# Fitting a minibinder to a Mesorhizobium FMN-binding regulator

A surface of strands and loops poses a chemical problem: its nonpolar side chains favor burial, while its exposed backbone and charged groups need partners to replace the water a binder displaces. Here that surface belongs to an FMN-binding negative transcriptional regulator from Mesorhizobium, and the binder is a 79-residue helical protein. Every structure below is a computer model, and every outcome is predicted from those models rather than measured.

Target sequence: MYTKPEFAPLSRDEVFGLIEAAAFATVVTAGPQGLVVSHLPFVLDRDRGPNGTLVSHLARANPHSALIAEGRETVAIFHGPHGYISPSWYPRNPVRDSAPTWNFAVVHCHGLPLPLDDRATARHLLQLVDVLEKDRDDRWRMRELGPGGMERRIPHIIGFDMPIGQIQDGAG

Starting binder: SFVDERKEALRLARAYRRRRYAAEILRRMGIPPGSPEFIAALRAVLRIIQENPDGGPDEDDEEVARRFVEEALAELRRQ

Computed backbone of the complex, before any changes:
């Protein structure tokens, strides 16, 4: 991944913050028939492993799900905000002699995903809903599915975690 | 310190390479990918690597990964 040399790398906290704020990632897995791509929401467990662990799920009907169970190289790509950056905004450029640029922030998390069992998948779904609903006034809660609601849905889903093996970050 | 950060980065890269080799070794051994045994073995290898502070001995990555796979499978079969 190319980044301009004048920009410092993101700190660990900035990387984790970007992942959590984006939450949604492009997921690419290297399969025997080529690359397979899905777009999935993630929860980051900062404290599991030296680089943290990503947790997500996808439909079992999605062909990508079989590759998730096969221990194949996978990257999750998290995009931060992007946009035009005026040279007039830089406090370290008072003479305004720098050209305009585009800001971007992106994090690539490489790893080998591993399937979760049904109990861990259910815990992930509860955690995901909590994260996504925490700032809403009329929060939807998993219990609104009624008795056995989650259990009826679990057979159609494969949860997975991916201990992050390598992080690549860039900000322009 | 910067030296400590570089050493840690190199050790983490070694651990990740060994995880990749372990997955390939399991597939080549004919354990069905996605099977309960395959998943449990790969998860056990991940734990074994993490329990070794340097990602394992300073030896060839593929050979170390093979030994970790053998250790993981032996563990699972004792259960």
């Amino acid at each position: 991944m190319y980044t301009k040399p004048e920009f410092a790398p993101l700190s660990r906290d900035e990387v984790f913050g970007l992942i959590e704020a984006a939450a949604f990632a492009t997921v690419v897995t290297a399969g025997p028939q080529g690359l397979v791509v899905s777009h999935l929401p993630f929860v980051l467990d900062r404290d599991r492993g030296p680089n943290g662990t990503l947790v997500s799920h996808l439909a079992r009907a999605n062909p990508h799900s079989a590759l998730i169970a096969e221990g194949r190289e996978t990257v999750a790509i998290f995009h931060g905000p992007h946009g035009y950056i005026s040279p007039s905004w830089y406090p370290r450029n008072p003479v305004r002699d720098s050209a305009p640029t585009w800001n971007f922030a992106v994090v690539h998390c490489h790893g080998l995903p591993l399937p979760l069992d049904d109990r861990a998948t259910a815990r992930h779904l509860l955690q995901l809903v909590d994260v996504l609903e925490k700032d809403r006034d009329d929060r939807w809660r998993m219990r609104e599915l009624g008795p056995g609601g989650m259990e009826r849905r679990i057979p159609h889903i494969i949860g997975f975690d991916m201990p992050i093996g390598q992080i690549q970050d860039g900000a322009g | 310190s910067f030296v400590d950060e570089r050493k840690e980065a190199l050790r983490l890269a070694r651990a990740y390479r060994r995880r990749r080799y372990a997955a390939e070794i399991l597939r080549r051994m004919g354990i069905p990918p996605g099977s309960p045994e395959f998943i449990a073995a790969l998860r056990a290898v991940l734990r074994i690597i993490q329990e070794n502070p340097d990602g394992g001995p300073d030896e060839d990555d593929e050979e170390v990964a093979r030994r970790f796979v053998e250790e993981a499978l032996a563990e699972l079969r004792r259960q």

The binder's first helix runs past target P50, G111, G165 and E73, while its second lies against target E70, L114, P115 and P163. Each round edits the binder and compares the result with the reference, the best design so far.

## The acidic edge at target E70 and E73

Round 1 makes R20->Q in the first helix, where the arginine rests against target E73 and forms a salt bridge with it. The modelled interface deteriorates sharply, and no reliable placement of the binder emerges. Glutamine is shorter and neutral, so the missing charge pair is a plausible cause.

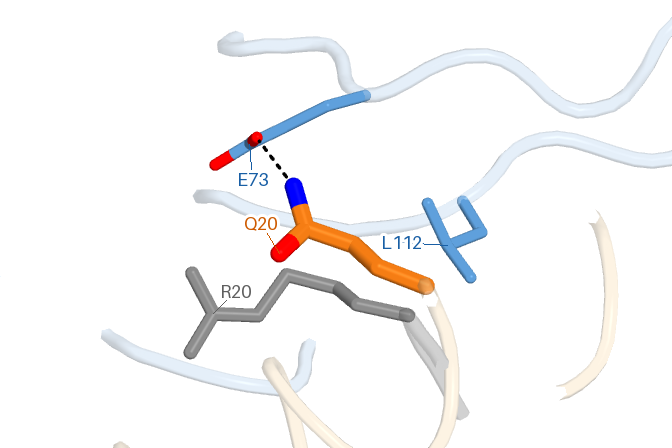
R20->Q near target E73 and L112, with the old side chain in gray, the new one in orange and target residues in blue. Each close-up shows one of several predicted models, with close polar atoms joined by dashes; the text goes by what most predictions agree on, which may be fewer bonds.

Round 2 tries F38->W in the second helix, whose phenylalanine lies against target E70. By the model, this design is far less likely to bind. Its position on the target is uncertain, leaving no contacts to explain why the larger ring fares badly in this setting.

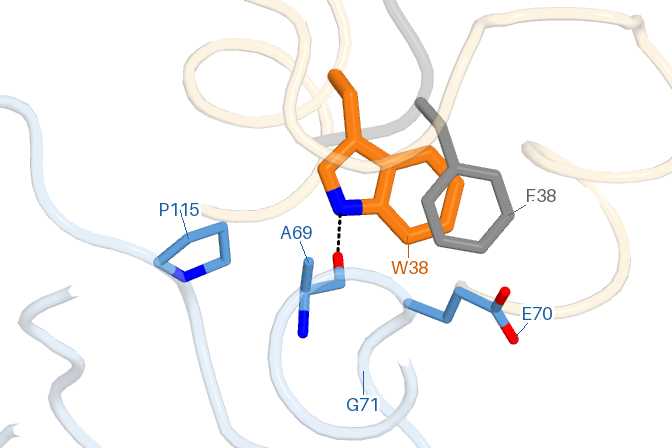
F38->W beside target A69, E70, G71 and P115.

Round 3 replaces the same ring with F38->K. The edit is computed to be strongly unfavorable, again without a dependable pose. Lysine could in principle pair with target E70, but a flexible charged chain may be a poor substitute for a flat packing surface.

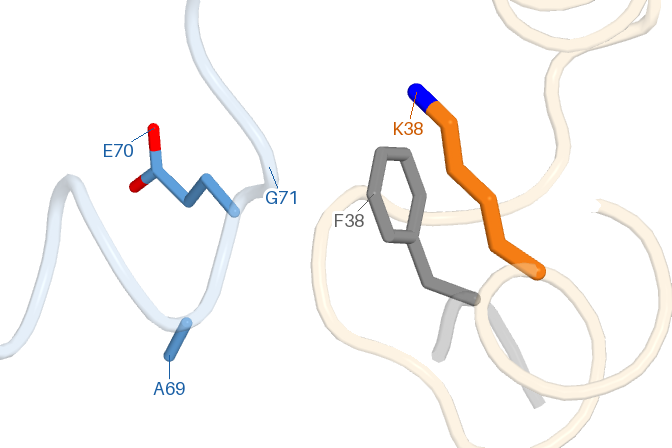
F38->K beside target A69, E70 and G71.

## Around target P50 and G165

Round 4 combines E8->N and L12->G in the first helix. Binder E8 has no lasting contact, while binder L12 leans on target P50. The modelled interface improves, and this design becomes the reference.

Binder N8 and R11 now meet target P50, and the new glycine only grazes the surface. Binder E5 reaches target R12, and binder A13 makes a backbone-to-backbone hydrogen bond with target G165, although binder Y16, R20 and R27 each give up a contact. Removing the leucine may let the helix settle closer, but neither edit is tested alone.

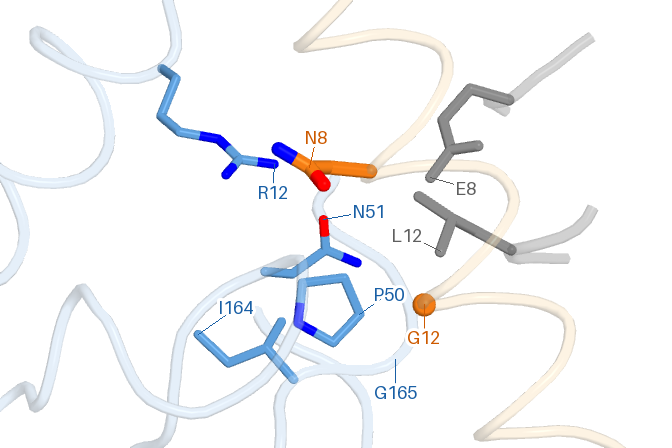
L12->G and E8->N near target R12, P50, N51, I164 and G165.

Round 5 makes A13->L at the residue bonded to the backbone of target G165. The design is less likely to bind, by the model. The hydrogen bond survives and leucine adds no contact, so the contacts give no clear cause; extra bulk may be awkward so near the strand.

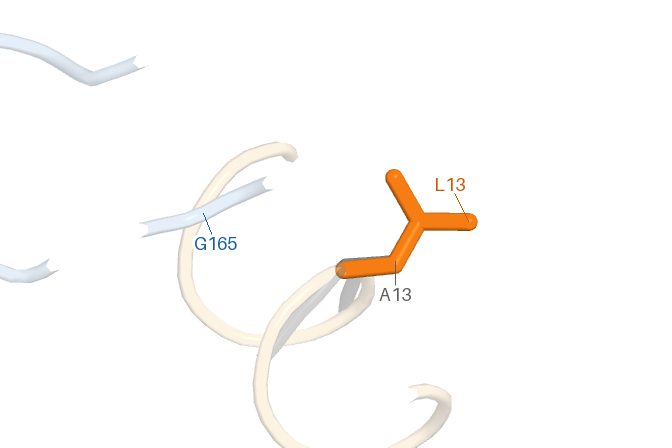
A13->L next to target G165.

## The first helix and the end of the second

Round 6 pairs A9->G with R27->M. Binder A9 brushes target R12 and N51, and binder R27 brushes target E70. The modelled interface deteriorates greatly. The binder adopts a different pose, with neither new residue in steady contact. Glycine may loosen the helix, or the lost charge may matter near the acidic edge.

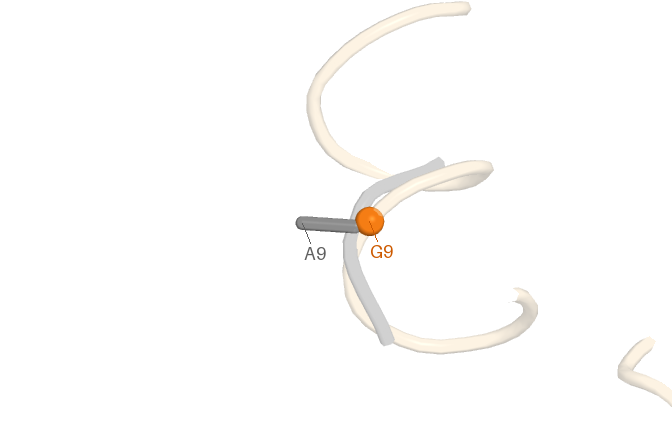
A9->G in the superimposed designs, with no target residue close enough to draw.

Round 7 introduces Q50->E in the second helix, where the glutamine makes no regular contact. The edit is computed to be favorable and joins the reference. The glutamate has no steady partner in this model either, but binder R20 regains its packing on target E73, and binder R27 bonds again to the backbone of target E70, despite nearing the like charge of target R72. The benefit may be indirect.

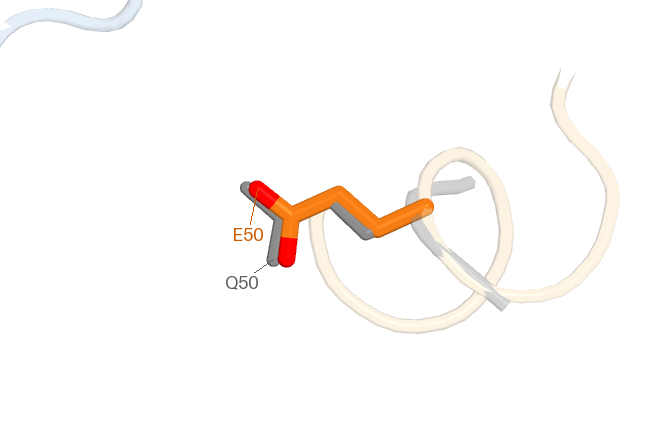
Q50->E, with no target residue close enough to draw.

## Target A69 to G71 and the L114 patch

Round 8 applies G34->S and R43->F. Binder G34, in the loop between the helices, shares a backbone hydrogen bond with target A69. Binder R43 lies on target L114, bonds to the backbone of P115 and forms a salt bridge with D161, though it sits near target R48.

Binding becomes much less likely in the model, which finds no convincing pose. Phenylalanine cannot supply the arginine's polar bonds, and serine may strain a loop suited to glycine. Either could be responsible.

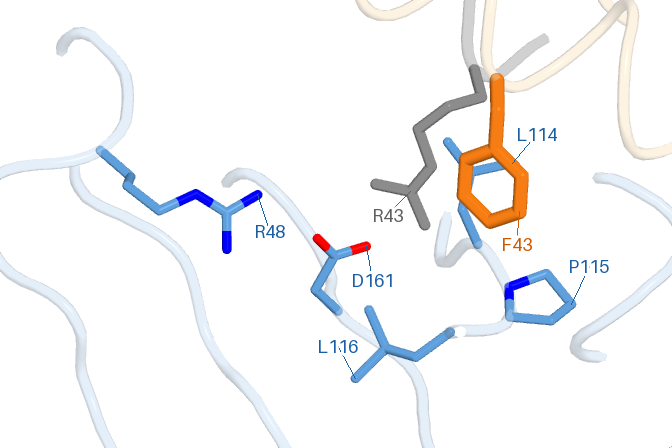
R43->F, laid onto the reference pose, near target R48, L114, P115, L116 and D161.

Round 9 couples A23->R with F38->W. Binder A23 hardly reaches target G71, and binder F38 lies against target E70. The modelled interface improves, and both edits are carried forward.

Binder R23 hydrogen-bonds to the backbone of target G71, while binder W38 keeps the packing on target E70 and adds a bond to its backbone. Binder R27 and G34 lose their bonds to this stretch, and R27 no longer crowds target R72. The new side chains appear to take over as hydrogen-bond donors. Since tryptophan alone fares badly in round 2, its value probably depends on R23 or the intervening edits.

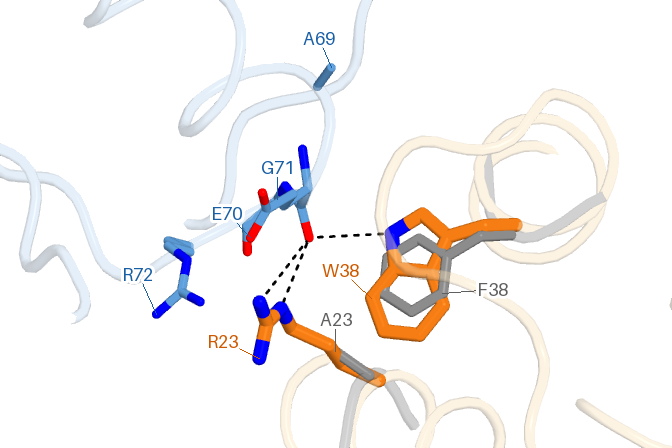
A23->R and F38->W along target A69, E70, G71 and R72.

Round 10 tests R19->K with L46->F. Binder R19 bonds to the backbone of target L112 and lies across L112 and P163; binder L46 covers target L114 and P163. The pair is computed to be very unfavorable.

The lysine loses the hydrogen bond and only skims its neighbors. The phenylalanine trades target P163 for L112. A salt bridge from binder E50 to target R48, present in the current reference, also disappears. Keeping charge and hydrophobicity seems insufficient when the shapes change.

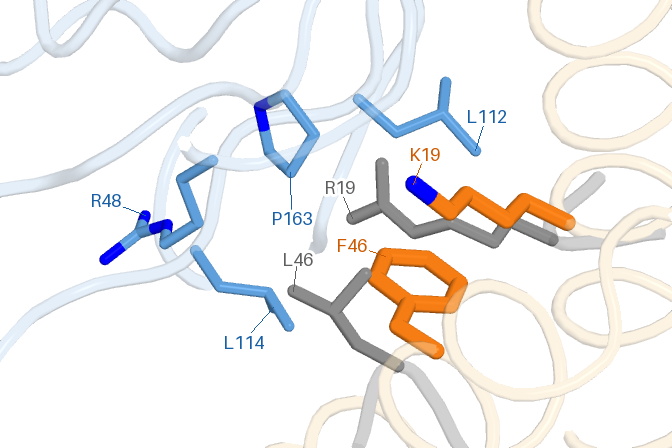
L46->F and R19->K near target R48, L112, L114 and P163.

## Target R12 and P50

Round 11 makes E5->D and R11->Q. Binder E5 touches target R12 and bonds to its backbone, while binder R11 rests on target P50. The modelled interface is essentially unchanged, and the reference stays. Both replacements keep these contacts, suggesting some freedom in side-chain choice here.

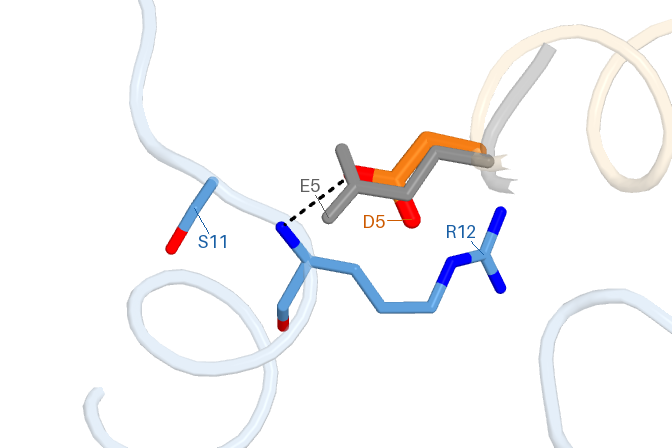
E5->D beside target S11 and R12.

Round 12 tries N8->F, replacing an asparagine that sits against target P50. By the model, the variant is less likely to bind. The ring lies on target R12 and I167 instead, and binder E5 loses its hold on target R12. It may displace a useful interaction while leaving the proline less covered.

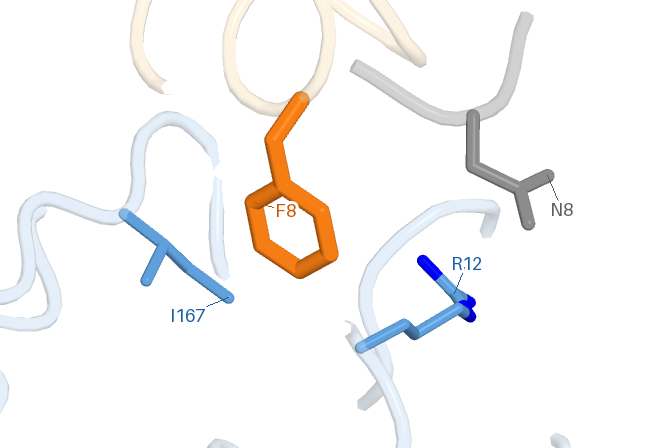
N8->F near target R12 and I167, with the two designs superimposed.

## The strands and their flanks

Round 13 brings together Y16->W and R23->Y. Binder Y16 covers target G111, L112 and G165, and binder R23 bonds to the backbone of target G71. The modelled interface deteriorates markedly.

The tryptophan spreads onto target E73, H110 and Q166, while the tyrosine packs more widely but loses the G71 bond. Binder E5 and N8 lose their contacts too. Added bulk mid-helix may lever that end away.

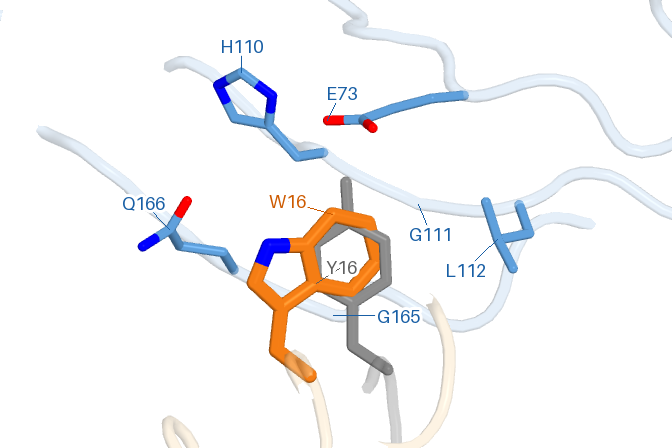
Y16->W among target E73, H110, G111, L112, G165 and Q166.

Round 14 makes I39->R in the second helix, where isoleucine sits on target P115. Predicted binding falls steeply, and the model cannot place the binder with confidence. A proline ring probably suits a compact nonpolar partner better than a long charged one.

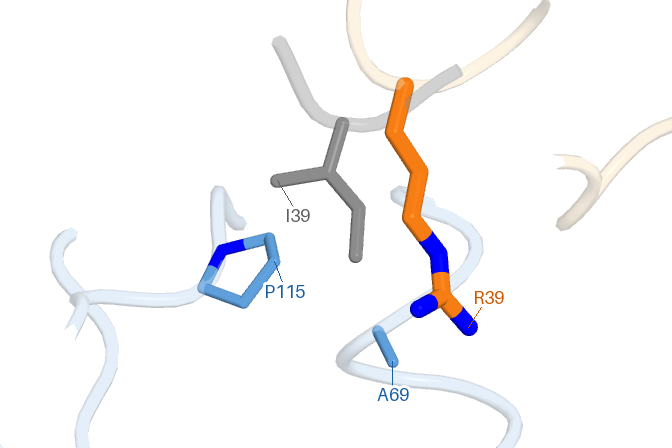
I39->R near target A69 and P115.

Round 15 combines A9->V and E50->Q. Binder A9 lightly touches target N51, and binder E50 pairs with target R48. The design is about as likely to bind, by the model, so the reference is kept. Valine only grazes target R12 and N51, and the salt bridge is gone. That bridge may be dispensable here, unless valine offsets its loss.

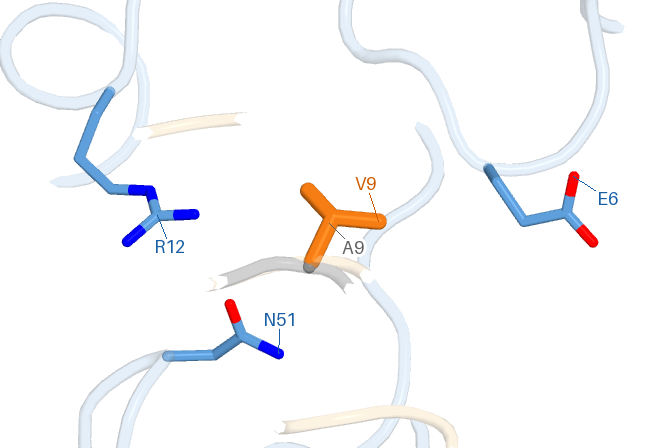
A9->V near target E6, R12 and N51.

Round 16 pairs N8->R with Y16->W, changing a binder contact with target P50 and the ring over target G111, L112 and G165. The combination is computed to be highly unfavorable.

The arginine finds no stable partner. The tryptophan again spreads widely, now bonding to target Q166, but binder E5 and R11 lose their contacts. Both designs with W16 loosen this end of the helix, which casts suspicion on the larger ring without isolating it.

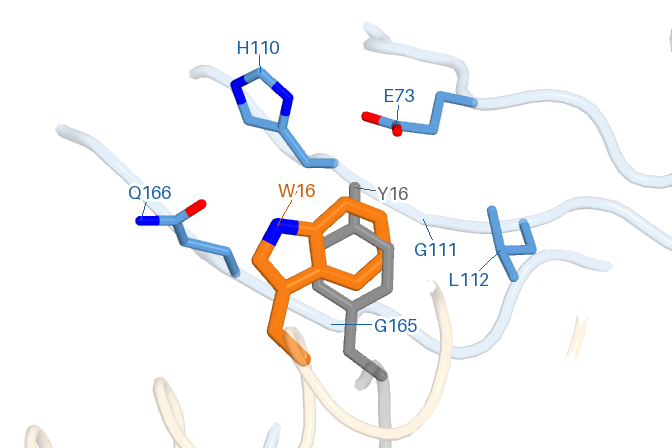
Y16->W against target E73, H110, G111, L112, G165 and Q166.

## What this target wants from a binder

The best design comes from round 9 and carries E8->N, L12->G, A23->R, F38->W and Q50->E. Its interface is modelled with confidence, and it is predicted to be far more likely to bind than the starting design.

Final binder: SFVDERKNALRGARAYRRRRYAREILRRMGIPPGSPEWIAALRAVLRIIEENPDGGPDEDDEEVARRFVEEALAELRRQ

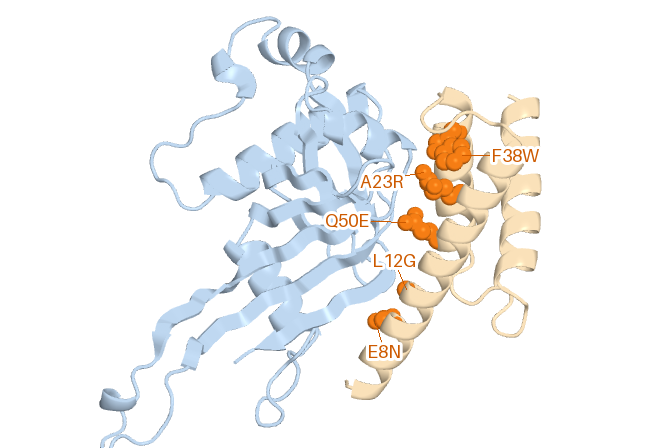
The final complex, with the target in pale blue, the binder in pale orange and side chains that differ from the start as orange spheres.

Along the first helix, the predictions favor a close fit: binder N8 against target P50, small residues at binder positions 12 and 13 near target G165, and tyrosine at 16 over the strands. Binder positions 5 and 11 appear more tolerant.

They also favor arginines with specific partners: binder R20 with target E73, R43 with target D161, and R19 and R23 with the backbone of target L112 and G71. Only R20 is tested alone. Binder position 38 suits an aromatic ring against target E70, with tryptophan favored only in the later design containing R23. Aliphatic binder residues I39, L42 and L46 cover target P115, L114 and P163, though L42 is never varied. Glutamate at binder position 50 helps when introduced but may not be essential.

The predictions argue against positive charge at binder positions 38 and 39, against bulk at 8, 13 and probably 16, and against trading a well-placed hydrogen bond for broader contact.